The target is a LuxR family two-component transcriptional regulator from Actinomycetes: MIVDDHEVVRRGIADVVAAAVGLEVVAEAGTAADAMRRGALLKPNVALIDLQLPDGTGIDVIRDLAQTSPETRTIVLTSFDDDDAVAAAVECGARAYVLKTVRGAEIVDVVRAVAAGRILLDDRTLTRRRQAHPDPTASLTASETKVLDLVAKGMTNRDIAEELGLAEKTVKNHVTSMLAKLGLSRRTQVIAWVASQHTTSWR

The starting binder is a 115-residue nanobody (VHH): QVQLQESGGGLVQAGGSLRLSCAASGSISSYAVVTWYRQAPGKQREWVATMLSSGLKFYASSVEGRFTLSRDNAKNTVYLQMNSLKPEDTAVYYCNLFQDGVDYWGQGTQVTVSS

A model of the two together, with the target as the first chain:
């Protein structure tokens, strides 16, 4: 599957892949929503995914495919040479990060290597980037991080308690601790706070 | 029926250079992928660098800019040029050749970087 919002670029990549022996283009998508729908339906072996899409990021597509088509191996193919973008790709389980400056034969080689199970990225880039760019959520426990995600979705303490198998009082304590660590005073601030973290981040 | 022989390891002072060789013999596919790994005592094996059949090269972040892959197709040999060596590069370096769904491993070559 090839995901890119630039039709000429997407067709060029599709033509190169389709001409290669043993490869078939099963889907093309110009948006994150279309990529997620087609990926879930067609379950491609490999997906080539651009990071910038009109309705979201390629990172969103990779995360969704990890749930709806876990056998799909993802390759970031993009114009961005950005360490934060590489770190985000590693974190969400991408197998390679490749600039669009590579030749068509090189794209085919990367697809074959990833299809065979190769991982052409390392997680040291992600670890180094986290340490160099302080994560405001780094002080949260695993439980507090889960609670943050569910509060951001608008869930009540009761709903979160049922989801996580915890007592409501335990959830309340996690919410209180999480808010204090993030410098927030009310749970209603969490949605706005999360939105403010996404304006310049490749999460 | 692929055999790999690593060579070029040894003892070197920090800031020095070594060139590792991975010589392959037997039936080598035109799709063969060559990867270098390293393993320090008490640590997990770490990916270092990969060369695809097209010549496209990928490096771990810890070695990028210091290590360079090259190959000699006439000799079926891939080289890892290691420059600006650091004590943390001390490890046994393993060559892997992957083709037709099969991994082939060399015996490893010791690299020791003294301060």
């Amino acid at each position: 599957m090839i995901v890119d919002d630039h039709e000429v670029v997407r067709r060029g990549i599709a033509d190169v892949v389709a001409a290669a022996v043993g490869l078939e283009v099963v889907a093309e998508a110009g948006t994150a929503a279309d990529a997620m729908r087609r990926g879930a339906l067609l379950k491609p072996n490999v997906a080539l995914i651009d990071l910038q899409l009109p309705d979201g990021t390629g990172i969103d597509v990779i995360r969704d495919l990890a749930q709806t088509s876990p056998e799909t191996r993802t390759i970031v193919l993009t114009s961005f040479d950005d360490d934060d973008a590489v770190a985000a790709a590693v974190e969400c389980g991408a197998r390679a990060y490749v600039l669009k400056t590579v030749r068509g034969a090189e794209i085919v080689d990367v697809v074959r290597a990833v299809a065979a199970g190769r991982i052409l990225l390392d997680d040291r880039t992600l670890t180094r980037r986290r340490q160099a760019h302080p994560d405001p959520t780094a002080s949260l426990t695993a439980s507090e991080t889960k609670v943050l995600d569910l509060v951001a979705k608008g869930m009540t303490n009761r709903d979160i308690a049922e989801e996580l198998g915890l007592a409501e009082k335990t959830v309340k304590n996690h919410v209180t601790s999480m808010l204090a660590k993030l410098g927030l005073s009310r749970r209603t601030q969490v949605i706005a706070w999360v939105a403010s973290q996404h304006t310049t981040s490749w999460r | 029926q692929v055999q790999l022989q690593e060579s070029g390891g040894g003892l070197v002072q920090a800031g020095g250079s070594l060139r590792l060789s991975c010589a392959a013999s037997g039936s080598i596919s035109s799709y063969a992928v060559v990867t270098w790994y390293r393993q320090a005592p008490g640590k997990q094996r770490e990916w270092v660098a990969t060369m695809l059949s097209s010549g496209l090269k990928f490096y771990a972040s810890s070695v990028e800019g210091r290590f360079t892959l090259s190959r000699d197709n006439a000799k079926n040999t891939v080289y890892l040029q290691m420059n600006s060596l650091k004590p943390e590069d001390t490890a046994v370096y393993y060559c892997n050749l992957f083709q037709d769904g099969v991994d082939y491993w060399g015996q490893g070559t010791q690299v020791t970087v003294s301060s």

The site runs roughly from Tyr97 to Arg128 of the target. It includes a strand carrying Val98, a helix bearing acidic Glu106 and Asp109 alongside small nonpolar side chains, a loop containing Arg118 and Leu120, and a second helix with Arg124.

All structures and outcomes here are predicted, and none rests on a measurement. Numbering is sequential along each chain and follows no antibody scheme. Substitutions are always in the binder, and each mutant is made from and compared with the working design, the best so far.

## Mutant 1: CDR1 and CDR2

What does Tyr31Phe/Ser54Ile/Phe58Tyr do to the starting nanobody?

Result: Computed binding goes down. Neither the start nor this mutant can be placed reliably on the target, so contacts cannot explain the difference. The start remains the working design.

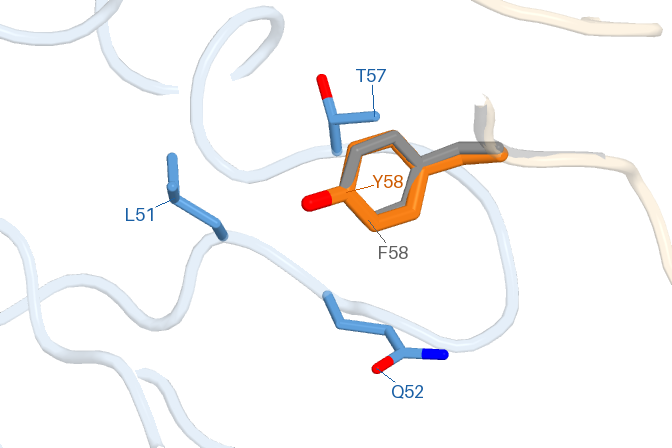
Phe58Tyr near target Leu51, Gln52 and Thr57, with the old binder laid onto the new pose (old side chain gray, new one orange, target residues blue). Here and below, any dashes link polar atoms that lie close in one sampled model; the description keeps to bonds found in a majority of the models.

## Mutant 2: arginine and tryptophan

How does Tyr31Arg/Phe98Trp fare?

Result: Computed binding goes up sharply, and this becomes the working design. The nanobody now takes a defined position, with its Trp98 in CDR3 lying against target Ala116 and Arg118. A broad indole ring plausibly suits that surface. Binder Arg31 rests on target Arg112 despite their shared charge. Either substitution, or both, could be responsible for the gain.

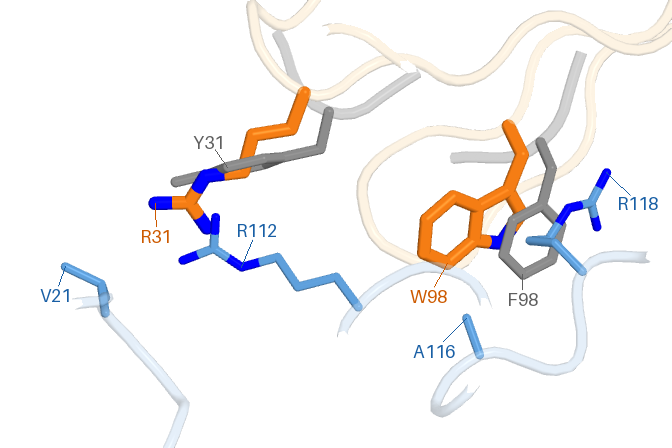
Phe98Trp and Tyr31Arg with target Val21, Arg112, Ala116 and Arg118.

## Mutant 3: along CDR2

What happens with Leu52Ala/Ser54Pro/Leu56Met?

Result: The combination is predicted to be very harmful, and no reliable binding mode remains. Previously, binder Leu52 touched target Asp109 and Val110, Leu56 touched target Glu106, and Ser54 hydrogen-bonded to target Asp109 through both backbone and side chain. Proline has neither a backbone NH nor a hydroxyl, which may explain part of the loss.

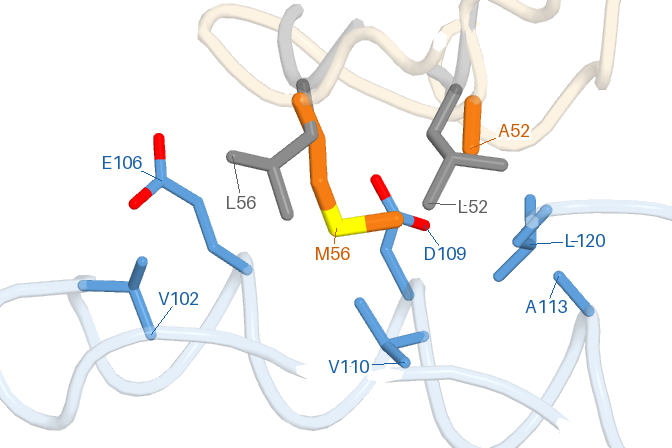
Leu52Ala and Leu56Met on the earlier pose, near target Glu106, Asp109 and Val110.

## Mutant 4: positions 58 and 96

Phe58Asn/Asn96Tyr removes one ring and adds another. What follows?

Result: This is expected to be a much weaker binder, and its placement is uncertain. It gives up the binder's Phe58 packing against target Val98 and Leu120, and replaces the Asn96 that hydrogen-bonded to target Arg118. Small, polar asparagine is probably a poor cover for that hydrophobic pair.

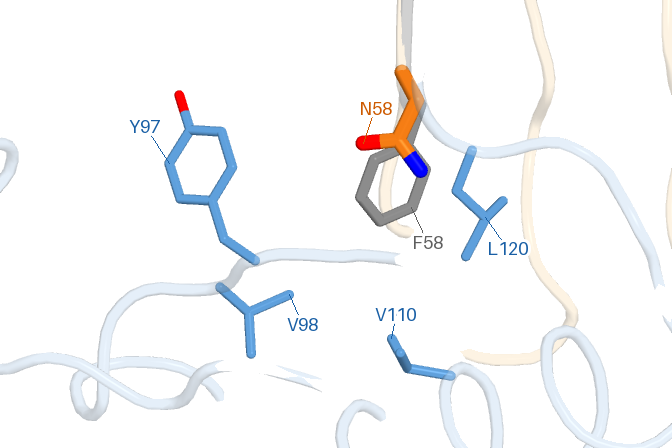
Phe58Asn on the earlier pose, with target Tyr97, Val98, Val110 and Leu120.

## Mutant 5: the serine pair

What is the effect of Ser53Arg/Ser54Ala?

Result: Computed binding drops steeply, leaving no trustworthy pose. Both binder serines were hydrogen-bonded to target Asp109. Removing both hydroxyls may leave that carboxylate short of partners, though the bulk of arginine at 53 could also matter.

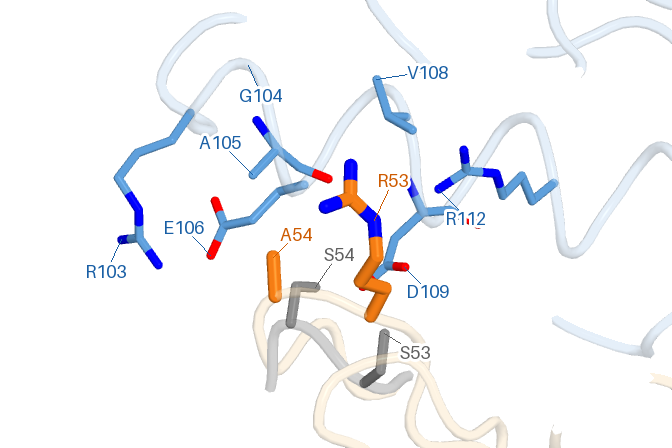
Ser53Arg and Ser54Ala on the earlier pose, near target Glu106, Asp109 and Arg112.

## Mutant 6: branched side chains

Does Ser53Thr/Asn96Val change the picture?

Result: The pair is predicted to be highly harmful, and the complex is no longer well defined. Valine cannot reproduce the hydrogen bond from binder Asn96 to target Arg118. Threonine keeps a hydroxyl for target Asp109, although its extra methyl might crowd the loop.

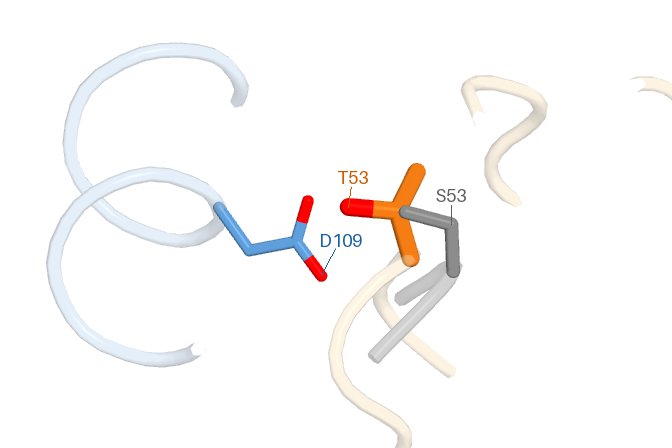
Ser53Thr on the earlier pose, beside target Asp109.

## Mutant 7: larger residues at 33 and 54

What comes of Val33Phe/Ser54Arg?

Result: Computed binding goes up, and both substitutions enter the working design. Binder Val33 had no consistent contact, whereas Phe33 reaches target Ala113 and Arg118, apparently filling unused space. Binder Arg54 keeps the backbone hydrogen bond to target Asp109, adds a salt bridge with it, and bonds to the backbone of target Ala105, though it sits near the target's positive Arg112.

Elsewhere, binder Phe58 gains contact with target Val110, while binder Trp47 and Thr50 let go of target Ile119.

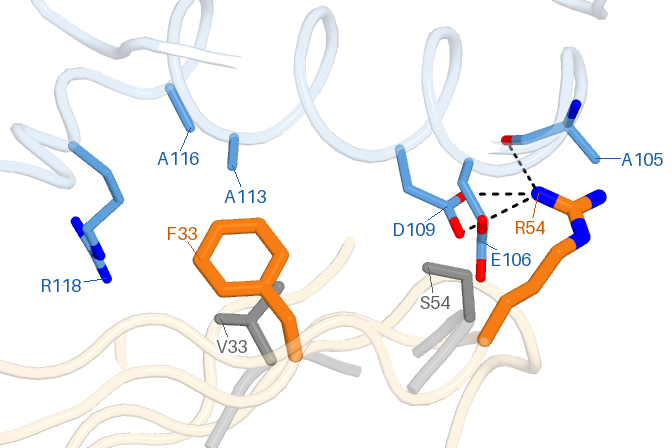
Ser54Arg and Val33Phe with target Ala105, Asp109, Ala113 and Arg118.

## Mutant 8: redistributing charge

Where does Thr35Asp/Ser53Ala/Arg54His lead?

Result: The mutant is expected to be a stronger binder and becomes the working design. Binder Thr35 only grazed target Arg118, but Asp35 forms a salt bridge with it. Binder Ala53 loses the serine's hydrogen bond to target Asp109. Binder His54 trades the salt bridge to that aspartate for a hydrogen bond, makes backbone hydrogen bonds with target Arg103 and Asp109, and removes a like-charge pairing with target Arg112.

In the binder's framework, Ser61 now bonds to the backbone of target Thr125 and Glu46 pairs with target Arg124, although binder Arg38 also comes near that arginine. No single substitution can be given the credit.

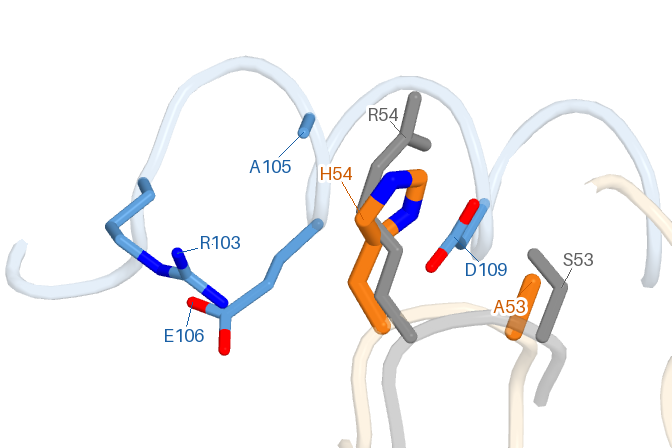
Arg54His and Ser53Ala with target Arg103, Ala105, Glu106 and Asp109.

## Mutant 9: positions 56 and 96

How does the interface respond to Leu56Lys/Asn96Ile?

Result: Computed binding falls a long way. Binder Lys56 gains a salt bridge with target Glu106 but loses leucine's contact with target Val102, and binder Ile96 cannot hydrogen-bond to target Arg118. The nanobody shifts, breaking its salt bridge to target Arg124. The new ion pair seems too little to repay these losses.

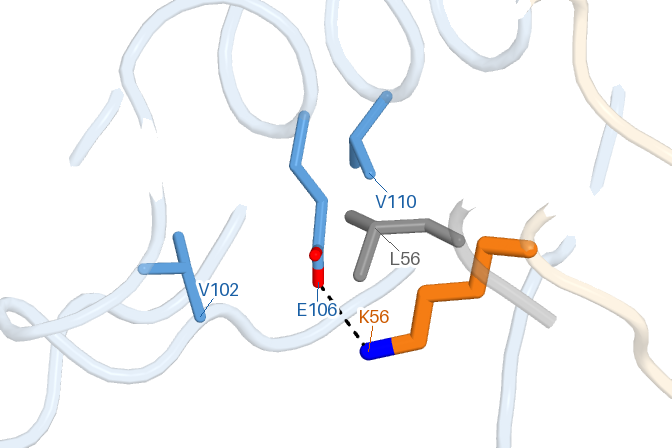
Leu56Lys with target Val102, Glu106 and Val110.

## Mutant 10: CDR2 and CDR3

What about Leu52Glu/His54Leu/Asp103Ser?

Result: A far weaker binder is expected, with no dependable placement. Binder Glu52 would put negative charge beside target Asp109, and Leu54 lacks histidine's side-chain hydrogen bond to it. The salt bridge from binder Asp103 to target Arg118 also goes. Any of these could contribute.

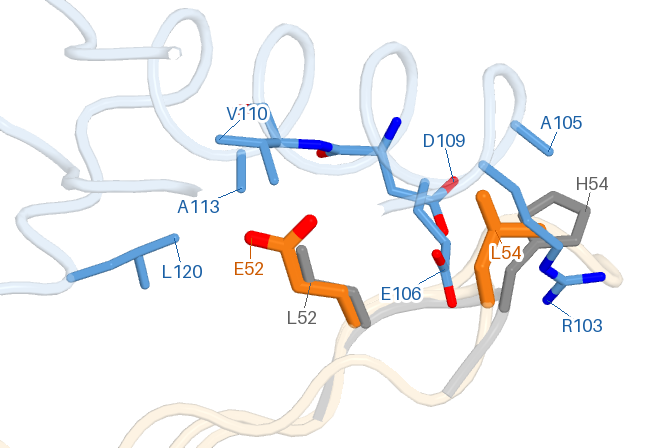
His54Leu and Leu52Glu on the earlier pose, near target Ala105, Asp109 and Val110.

## Mutant 11: positions 31, 52 and 58

Is Arg31Ser/Leu52Ile/Phe58Glu helpful, harmless or harmful?

Result: It is predicted to be severely harmful, and the binding mode becomes unclear. Binder Phe58 covered target Val98, Val110 and Leu120, where burying a glutamate would probably be costly. Losing binder Arg31's packing and reshaping Leu52 may add to the cost.

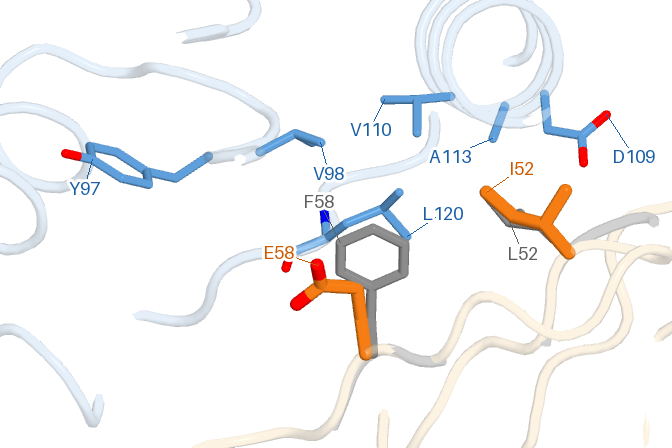
Phe58Glu and Leu52Ile on the earlier pose, near target Val98, Val110 and Leu120.

## Mutant 12: aromatic side chains

What does Phe33Trp/Leu56Tyr bring?

Result: Computed binding goes down. Both side chains touch more of the target, with Trp33 adding target Arg112 and Ala116, and Tyr56 adding target Val98. However, the framework loses its salt bridge to target Arg124 and its hydrogen bond to target Thr125. Extra bulk in the loops may compromise the fit farther away.

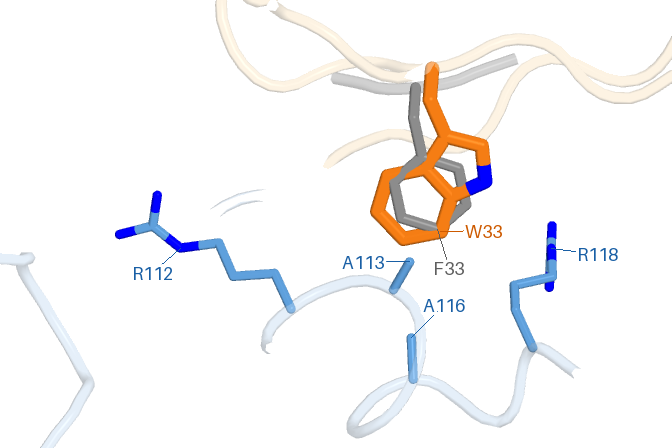
Phe33Trp with target Arg112, Ala113, Ala116 and Arg118.

## Mutant 13: two phenylalanines

How does Phe33Ile/Phe58Arg compare?

Result: Computed binding is much lower. Binder Ile33 still meets target Arg118 but misses Ala113. Binder Arg58 leaves the target's hydrophobic patch and bonds to the backbone of target Tyr97, and the whole nanobody moves. That bond seems a poor exchange for the packing of the rings.

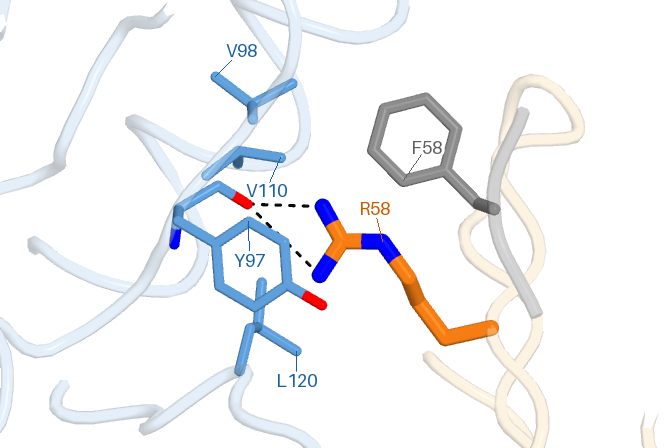
Phe58Arg with target Tyr97, Val98, Val110 and Leu120.

## Mutant 14: positions 33, 35 and 103

What follows from Phe33Leu/Asp35Phe/Asp103Glu?

Result: Together they are predicted to be very harmful, and no convincing pose emerges. All three original binder residues contacted target Arg118. Phe35 cannot form a salt bridge, and Glu103 holds its charge on a longer arm, so the arrangement around that arginine is probably disrupted.

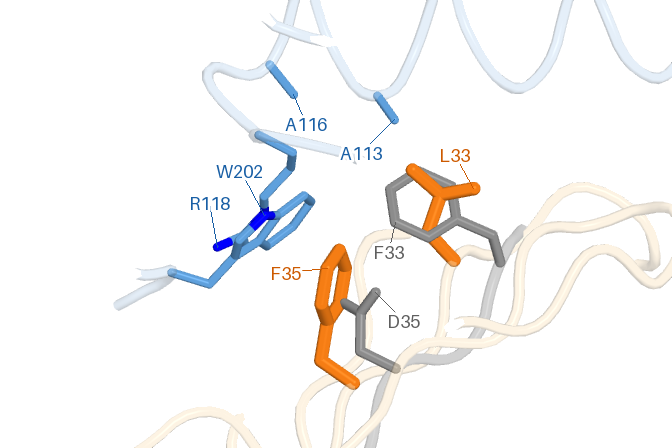
Phe33Leu and Asp35Phe with target Ala113, Ala116, Arg118 and Trp202.

## Mutant 15: acids in CDR1

What does Arg31Glu/Phe33Asp do?

Result: Computed binding goes down heavily, and the nanobody's position is unresolved. Acids might seem a match for target Arg112 and Arg118, but binder Arg31 and Phe33 were packing against those residues. Shape may matter more than charge here.

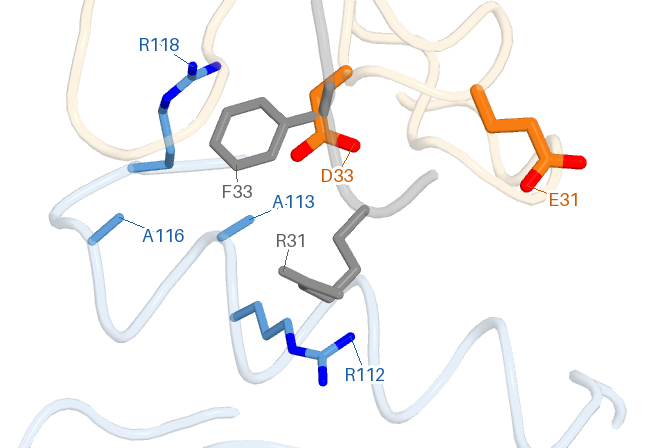
Phe33Asp and Arg31Glu with target Arg112, Ala113, Ala116 and Arg118.

## Mutant 16: histidine and glutamates

How does Arg31His/Phe33Glu/Leu56Glu turn out?

Result: This is expected to be a much weaker binder, without a clear pose. Binder Phe33's ring is lost, and Glu56 would place an acid where leucine touched target Val102 and Glu106. Lost packing and charge repulsion are both plausible causes.

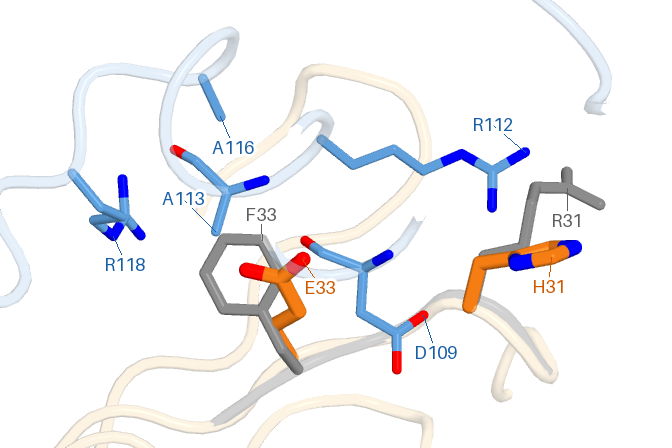
Phe33Glu and Arg31His on the earlier pose, near target Arg112, Ala113 and Arg118.

## Mutant 17: positions 33 and 98

What changes with Phe33Glu/Trp98Tyr?

Result: Computed binding declines sharply. Binder Glu33 does form a salt bridge with target Arg118, but the packing on target Ala113 disappears, as does binder Asn96's hydrogen bond to the arginine. Binder Tyr98 makes no lasting contact where tryptophan reached target Ala116. Again, an added ion pair appears unable to make up for lost packing.

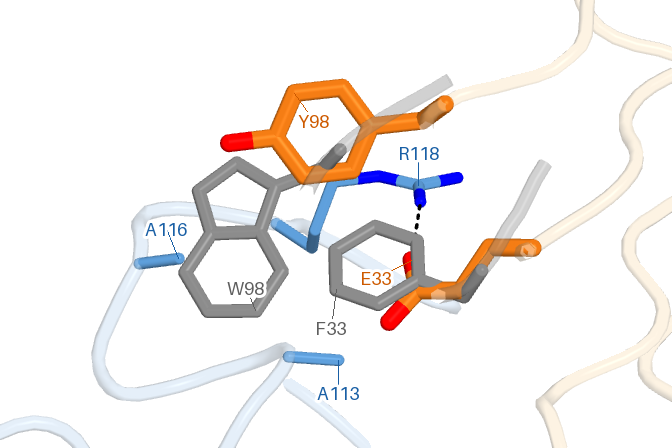
Phe33Glu and Trp98Tyr with target Ala113, Ala116 and Arg118.

## Mutant 18: the CDR2 leucines

What is the outcome of Leu52Asn/Leu56Tyr?

Result: The pair is predicted to be strongly harmful, with no reliable placement. Tyr56 still allowed a defined pose in mutant 12, so suspicion falls on binder Asn52, a polar replacement for the leucine against target Val110. Neither substitution is tested alone.

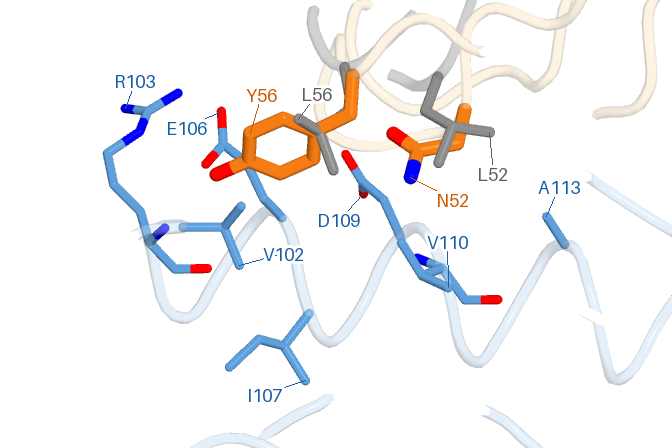
Leu56Tyr and Leu52Asn on the earlier pose, near target Val102, Glu106, Asp109 and Val110.

## What this target wants

The best design overall is mutant 8, which carries Tyr31Arg/Val33Phe/Thr35Asp/Ser53Ala/Ser54His/Phe98Trp. Its interface is confidently modelled, and it is expected to be a far stronger binder than the start.

Its sequence is: QVQLQESGGGLVQAGGSLRLSCAASGSISSRAFVDWYRQAPGKQREWVATMLAHGLKFYASSVEGRFTLSRDNAKNTVYLQMNSLKPEDTAVYYCNLWQDGVDYWGQGTQVTVSS

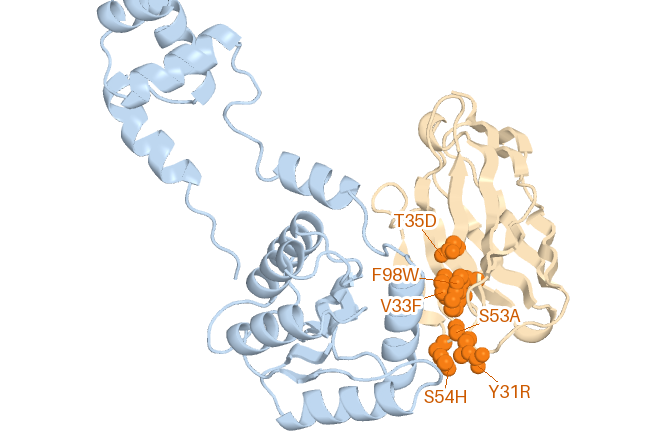
The final complex, with the target pale blue, the binder pale orange and side chains that differ from the start as orange spheres.

Every mutant combines substitutions, so preferences at single positions are inferences. The predictions favor surrounding target Arg118 with acids at binder positions 35 and 103 and a hydrogen-bonding asparagine at 96. Beside them, the binder's aromatic Phe33 and Trp98 cover target Ala113 and Ala116, and its Arg31 is tolerated against target Arg112.

They also favor hydrophobic cover for target Val98, Val102, Val110 and Leu120, supplied by binder Trp47, Leu52, Leu56 and Phe58. At binder position 54 they prefer a hydrogen-bond donor, such as histidine, for target Asp109, with a small residue at 53. Framework Glu46 and Ser61 extend the interface to target Arg124 and Thr125.

The predictions argue against charged or small polar replacements at binder positions 33, 52, 56 and 58, against removing the polar partners of target Arg118 and Asp109, and against extra bulk that wins local contacts at the framework's expense.